Client: What is the target?

Consultant: An avidin family protein from Chamaesiphon, possibly one domain of it. The site is a face of beta strands and their neighboring loops, with aromatic, aliphatic and charged side chains.

Client: The target sequence is: MMNFKTAAIGVSLSLIGSILPSRILAQDLPTAPDRNLSTAKIFGAYQSQIWSGGSFISGTTEFVTARDGAVSGMYILNEPTGAATGTLSQCKPMRSRVMQCVWIDRYGTGNLEMTFSENFTNFVGYWGTDRSKPEYVWVGAR

My starting design, a 72-residue minibinder, is: SAEETRRRLAALKRKLEKMMRALAAELREAGDDIDDDVRAKRAMEKYKQYMEIHAVMQALKEELKEEEKKEQ

Here is the predicted structure of the unmutated complex.
């Protein structure tokens, strides 16, 4: 049997394939509202304060575009003994104003979750060494 | 005295860390139930309180340096 019971259904087998892919693609295009963070608005440097070792340590936190288009960053801690640097990687926009990254420096690694202000001129974040409980404050402003 | 100033610094440090933990837990428990604008404003308002306390701590650190010079 062809094909199908009737010529009107499109004896052509291509009719079956055309219908299914087209409808699926059309249904997929108008998806639920996207809560993606507008990453272009965060690029550049912030003056930062990071609660570390029992005090706020001043420094900078900077976001850039990685080669694959993902967000990455770097930070400087102006410690009494000299500047220390670290990286932010694996950055994931969670909501329109919220991003999570992995921080890494010579002392360790952990997670950082940041909530940005509406105009992206500042953020308040929480960092930790346990990804389930980021409790220490990391603020940026510009 | 230097000893009393050290005790006050330690107490303020513990107070700040407790405040940070409490807000972090509150925001984590709320999850997506609160709007991100509200989350940002609440976090920034608490950060301003942290900075006020931290300024007191910095002043006490300067006082401690002077007191330690006198006791040596």

Consultant: It meets the site with two helices and their connecting loop. All structures and binding effects here are computed, not measured. Each design is compared with the incumbent, the best so far, and mutations are always in the binder.

Client: Would R39→K/K61→S bind less well than the starting design?

Consultant: Yes, far less well, by prediction. In helix 2, R39 rests against the target's T115, near the like-charged R95, while K61 grazes S55. The variant has no reliable placement, and the old contacts don't explain so large a loss.

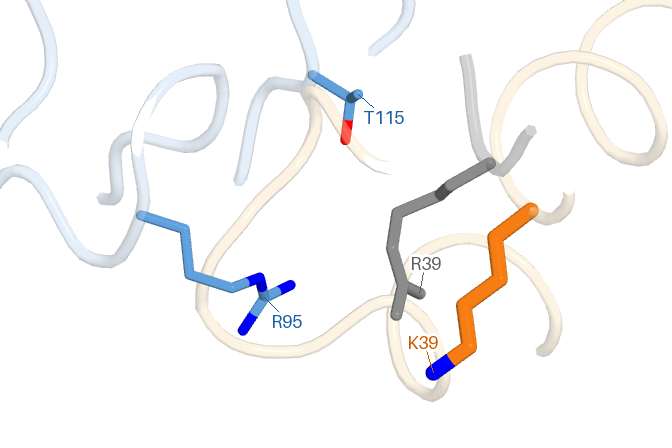
R39→K laid onto the earlier pose beside R95 and T115, with the old side chain gray, the new one orange and target residues blue. Each close-up shows one of several predicted models, with close polar atoms joined by dashes; a bond that most other predictions lack is treated as absent in the text.

Client: Suppose E17→L/D32→Q were present. Would the binder be poorer?

Consultant: Yes, much poorer in the prediction, with a different pose. In helix 1, leucine still touches the target's W51 but cannot keep E17's hydrogen bond to it. In the loop, neutral glutamine loses D32's salt bridge to the target's R95. Either loss could contribute.

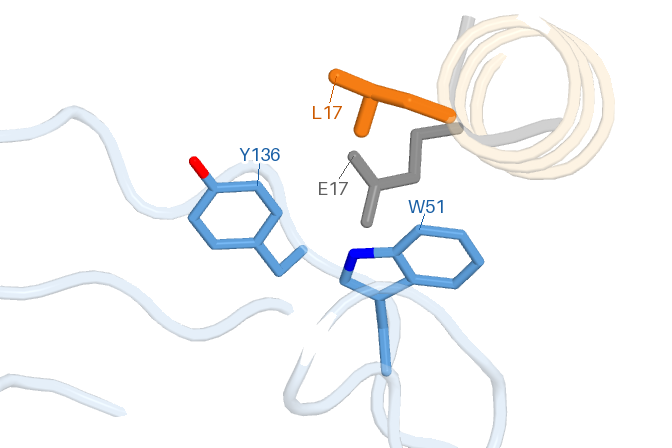
E17→L near W51 and Y136, with the old binder laid onto the new pose.

Client: Predict the consequence of M20→V/H54→K for target engagement.

Consultant: Probably far weaker engagement, with no dependable pose. M20 in helix 1 nestles against the target's W51, F56 and V137, which short, branched valine may struggle to reach. H54 in helix 2 lies against F56 and hydrogen-bonds to its backbone, a fit lysine may not reproduce.

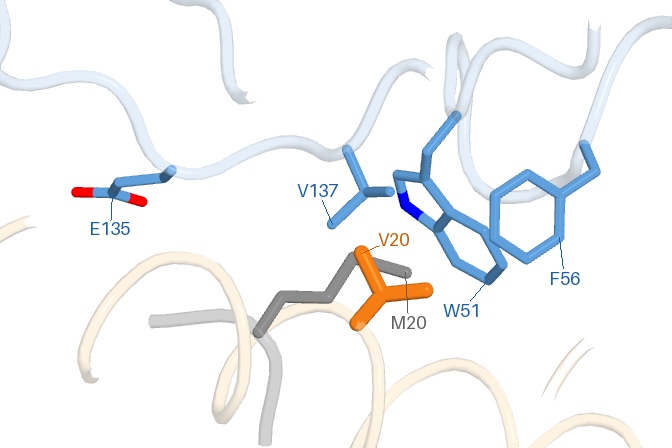
M20→V with W51, F56, E135 and V137.

Client: Is R14→K/Y47→F going to bind worse?

Consultant: No, it is predicted to bind better and becomes the incumbent. Position 14 makes no lasting target contact either way. Without its hydroxyl, the helix 2 ring at 47 keeps the target's F56 and V139 and adds Q49 and V137. Phenylalanine plausibly suits this largely nonpolar patch, though neither mutation is tested alone.

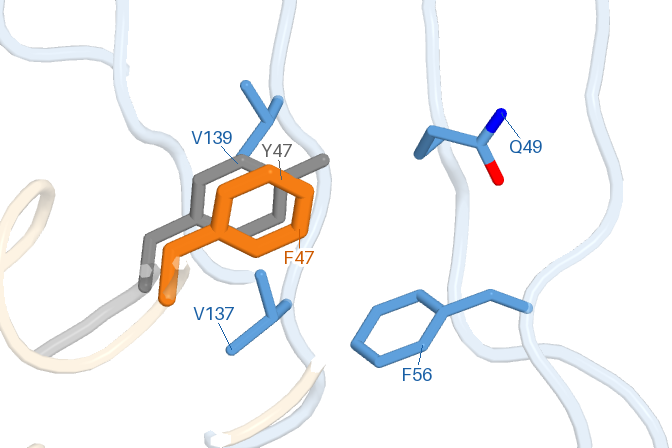
Y47→F with Q49, F56, V137 and V139.

Client: After L27→I/M51→G, does the binder attach better?

Consultant: No, the model has it attaching less well. Isoleucine in helix 1 keeps leucine's contact with the target's Y126, but glycine gives up M51's contact with F56. Glycine also tends to destabilize helices, making it the likelier cause.

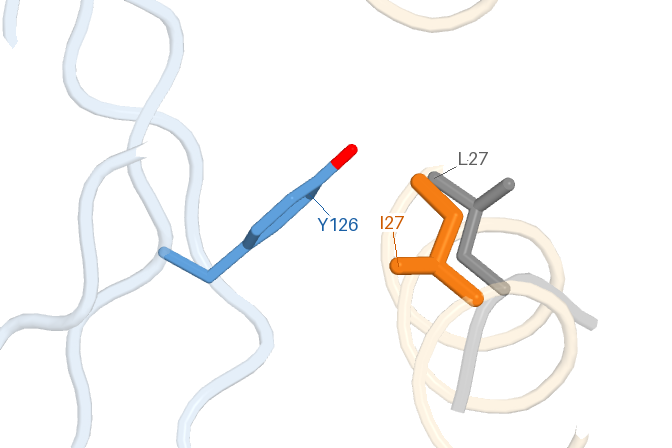
L27→I beside Y126.

Client: Would D36→Y/F47→Y bind less well than the incumbent?

Consultant: Yes, predicted binding falls sharply, and the placement is uncertain. Position 47, against the target's F56 and nearby valines, merely regains its starting residue. Suspicion therefore falls on D36 in helix 2, whose salt bridge to the target's R95 a bulky, neutral tyrosine cannot make.

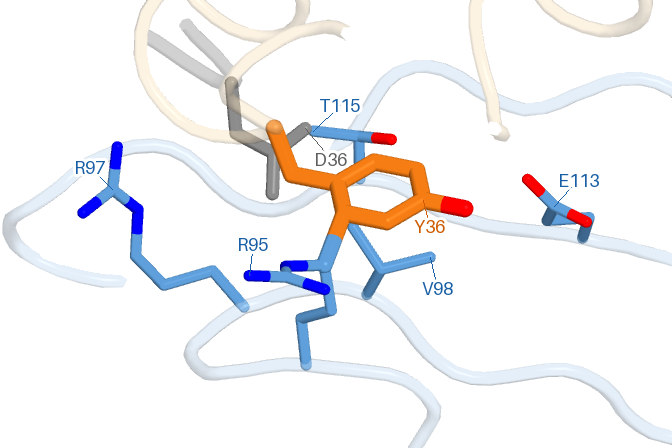
D36→Y with R95, R97, V98, E113 and T115.

Client: With K13→N/H54→R, would it become a poorer binder?

Consultant: Yes, a far poorer one, as modelled. K13 in helix 1 touches the target's G54, and asparagine hydrogen-bonds to that backbone. But arginine only skims Q49, F56 and S58, losing histidine's close fit and backbone bond at F56. The binder's E17 also loses its bond to W51. A long cation may fit poorly at 54.

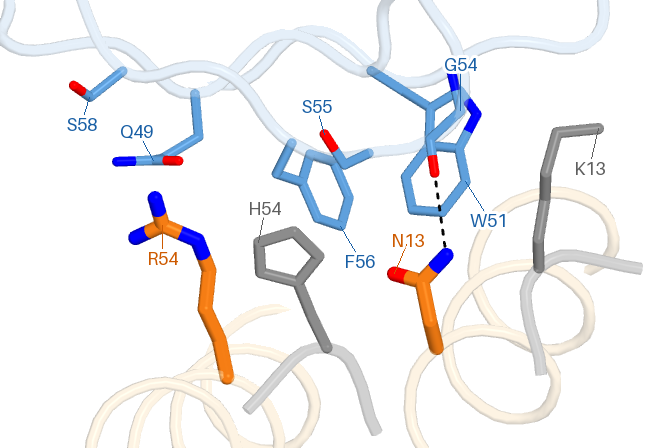
H54→R and K13→N with Q49, W51, G54, S55, F56 and S58.

Client: What should L23→D/Y50→L do to engagement?

Consultant: Probably strengthen it, so this becomes the incumbent, retaining K14 and F47. Aspartate in helix 1 sits against the target's Y126, which L23 only brushed, while leucine in helix 2 largely withdraws from Y50's contacts with F56 and V137. Elsewhere, the binder's R39 gains a salt bridge to E113, and its I34 and D36 gain hydrogen bonds to R95 and S96. The benefit may come indirectly from better seating.

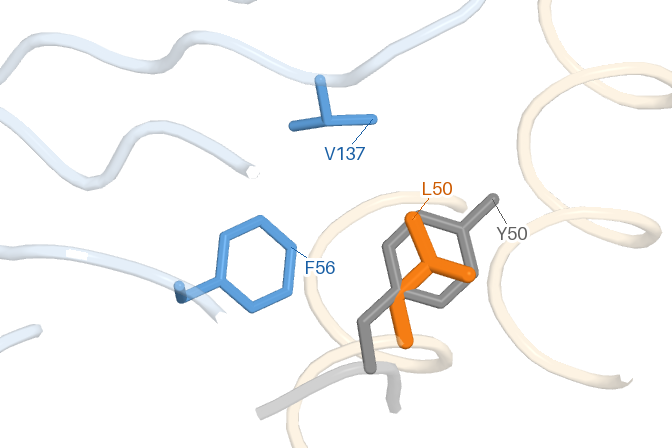
Y50→L with F56 and V137.

Client: Is K13→M/M20→H going to bind worse?

Consultant: Yes, worse, by prediction. Methionine at 13 adds the target's W51 to its G54 contact. Histidine at 20 keeps W51, Y136 and V137 but loses F56. A rigid, polar ring may fill this hydrophobic cluster less well than flexible methionine.

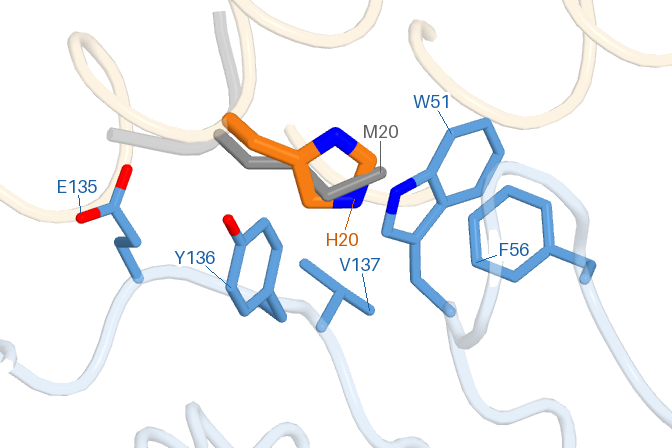
M20→H with W51, F56, E135, Y136 and V137.

Client: Does it attach better after A40→G/F47→Y?

Consultant: No, predicted attachment is about as before, so the incumbent stays. Position 40 in helix 2 only skims the target around F116 and S117 with either residue. Tyrosine keeps V139 but trades F56 and V137 for N122 and A141, suggesting room for another ring placement.

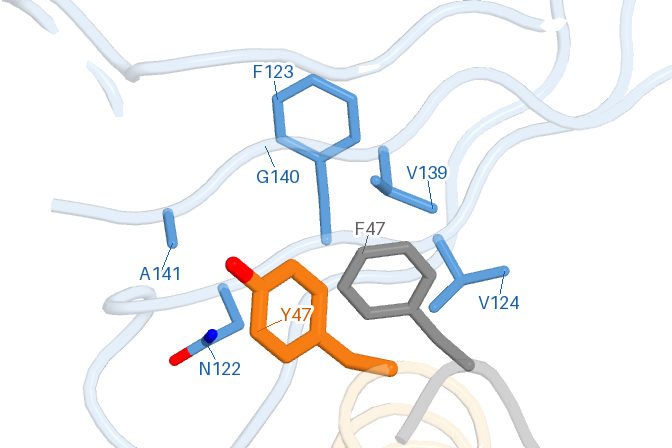
F47→Y near N122, V124, V139 and A141, with the old binder laid onto the new pose.

Client: Would F47→Y/M57→V bind less well?

Consultant: No, about as well in the model, and the incumbent holds. This time tyrosine keeps the target's F56, V137 and V139, so the hydroxyl seems tolerable. Valine in helix 2 drops M57's faint contacts with W51 and G54. The binder's H54 loses its backbone bond to F56 without evident cost.

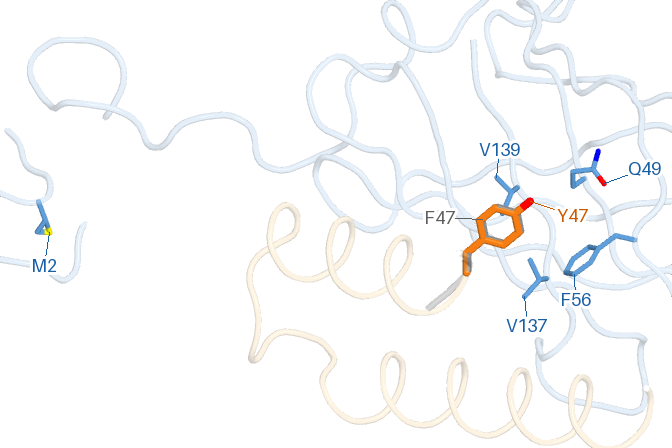
F47→Y with Q49, F56, V137 and V139.

Client: Suppose it carried E17→Q/D32→G. Would it be poorer?

Consultant: No, it is expected to be about as good, leaving the incumbent in place. Glutamine loses the target's Y136 but, unlike leucine, keeps the hydrogen bond to W51. Glycine forfeits the salt bridge to R95. That bridge looks dispensable here, hinting that the earlier E17→L/D32→Q loss owed more to position 17.

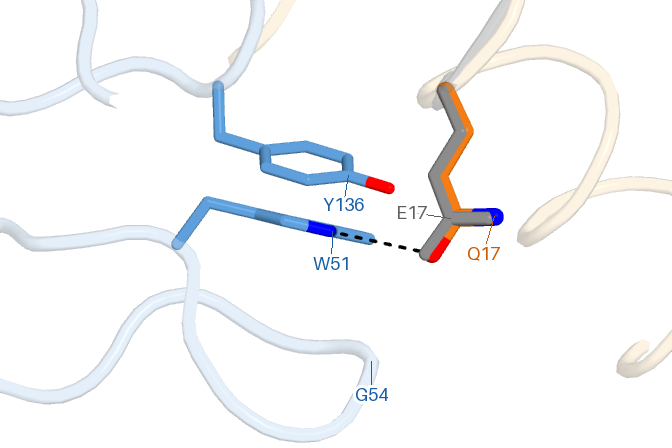
E17→Q with W51, G54 and Y136.

Client: Predict the effect of A24→V/A43→S on engagement.

Consultant: Probably no change, so neither is kept. Valine in helix 1 adds the target's P134 and E135 to alanine's Y126 contact, and serine in helix 2 stays against V124. Both spots seem to accept modest growth without rewarding it.

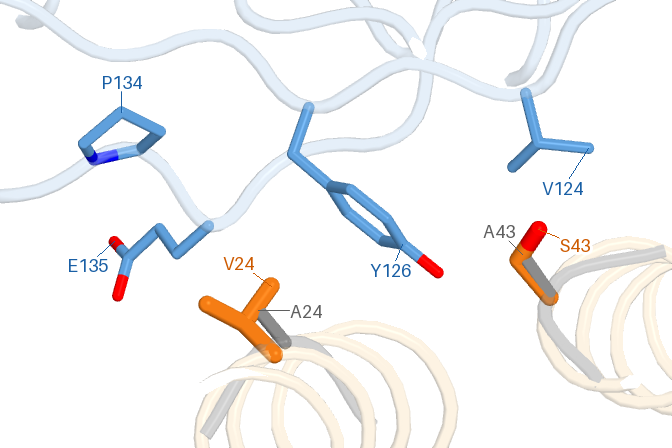
A24→V and A43→S with V124, Y126, P134 and E135, the old binder laid onto the new pose.

Client: Is M20→N/D32→I going to bind worse?

Consultant: Yes, far worse by prediction, with no trustworthy pose. Short, polar asparagine seems a poor substitute for methionine among the target's W51, F56, Y136 and V137. Losing D32's bridge to R95 was tolerated with glycine, though branched isoleucine might strain the loop.

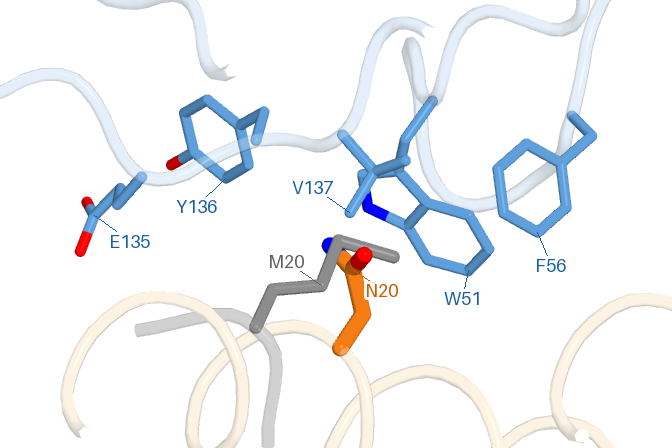
M20→N with W51, F56, E135, Y136 and V137.

Client: After A40→M/M51→W, does it attach better?

Consultant: No, computed attachment is about as before, so neither carries forward. Methionine reaches well beyond alanine, lying along the target's T115 to S117 and N122 to V124. Tryptophan keeps F56 and adds Q49. Meanwhile, the binder's D36 loses a bond to the S96 backbone and its M44 leaves N122, possibly offsetting the gains.

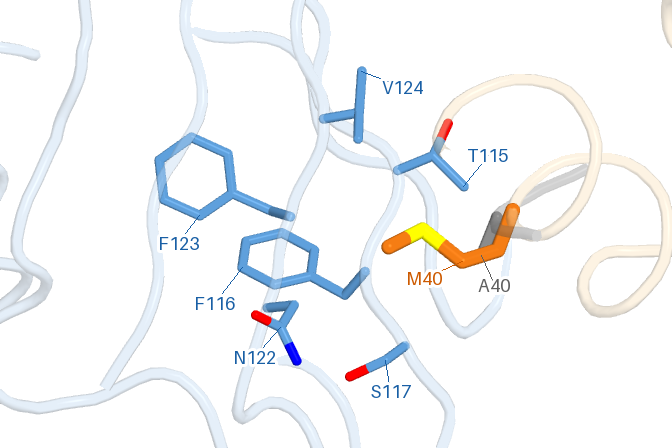
A40→M with T115, F116, S117, N122, F123 and V124.

Client: Would M20→Y/A24→I bind less well than the incumbent?

Consultant: Yes, far less well in the prediction, and no placement is convincing. M20 fits into the target's cluster around W51, and A24 faces Y126 one helical turn away. Enlarging both may overcrowd this face of helix 1.

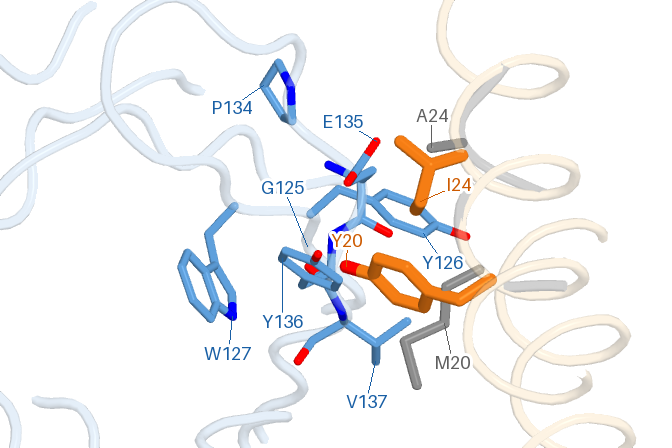
M20→Y and A24→I laid onto the earlier pose near Y126, P134, E135, Y136 and V137.

Client: With R21→K/D35→E, would it become poorer?

Consultant: No, about as good, as modelled, and the incumbent stays. Both mutations preserve charge and contacts: position 21 in helix 1 still lies against the target's E135, and loop position 35 still grazes R95.

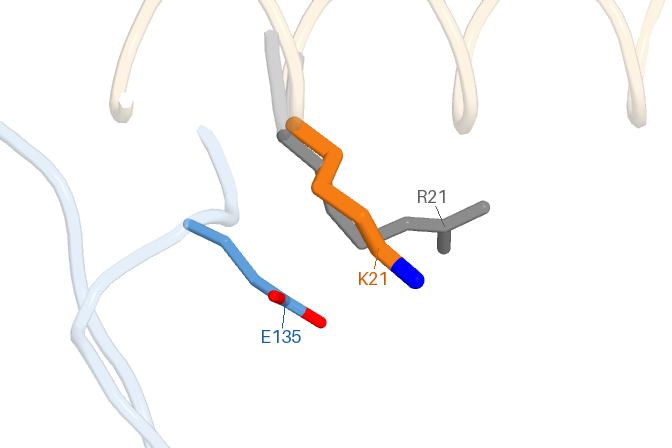
R21→K beside E135.

Client: Which design is best overall?

Consultant: The one carrying R14→K/L23→D/Y47→F/Y50→L. It is predicted to bind far better than the start, with a confidently modelled interface.

Its sequence is: SAEETRRRLAALKKKLEKMMRADAAELREAGDDIDDDVRAKRAMEKFKQLMEIHAVMQALKEELKEEEKKEQ

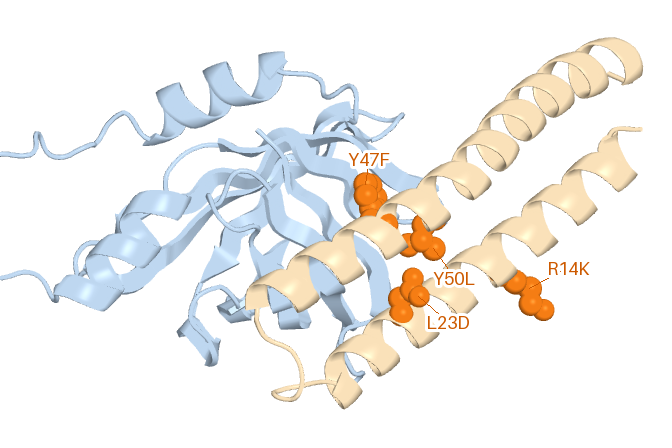
The whole final complex, with the target pale blue, the binder pale orange and side chains that differ from the start as orange spheres.

Client: What does this target want from a binder?

Consultant: The predictions favor covering the target's W51, F56, V137 and V139 with flexible methionine at binder position 20, an aromatic ring at 47 and a substantial hydrophobic side chain at 51. They favor histidine at 54 against F56, and glutamate or glutamine at 17 to hydrogen-bond with W51.

At the charged end, they favor the binder's D36 and D37 facing the target's R95 and R97, although D37 is never varied, and its R39 reaching E113. Between these regions, the binder's D23, A24 and L27 meet Y126, while A43 and M44 cover V124. D23 is favored together with L50.

They argue against replacing M20, putting long cations at 54, or introducing leucine at 17, tyrosine at 36, lysine at 39 or glycine at 51. Extra contact alone, as at 24 or 40, brings no predicted gain. Because the mutations come in pairs, each single-position preference remains an inference.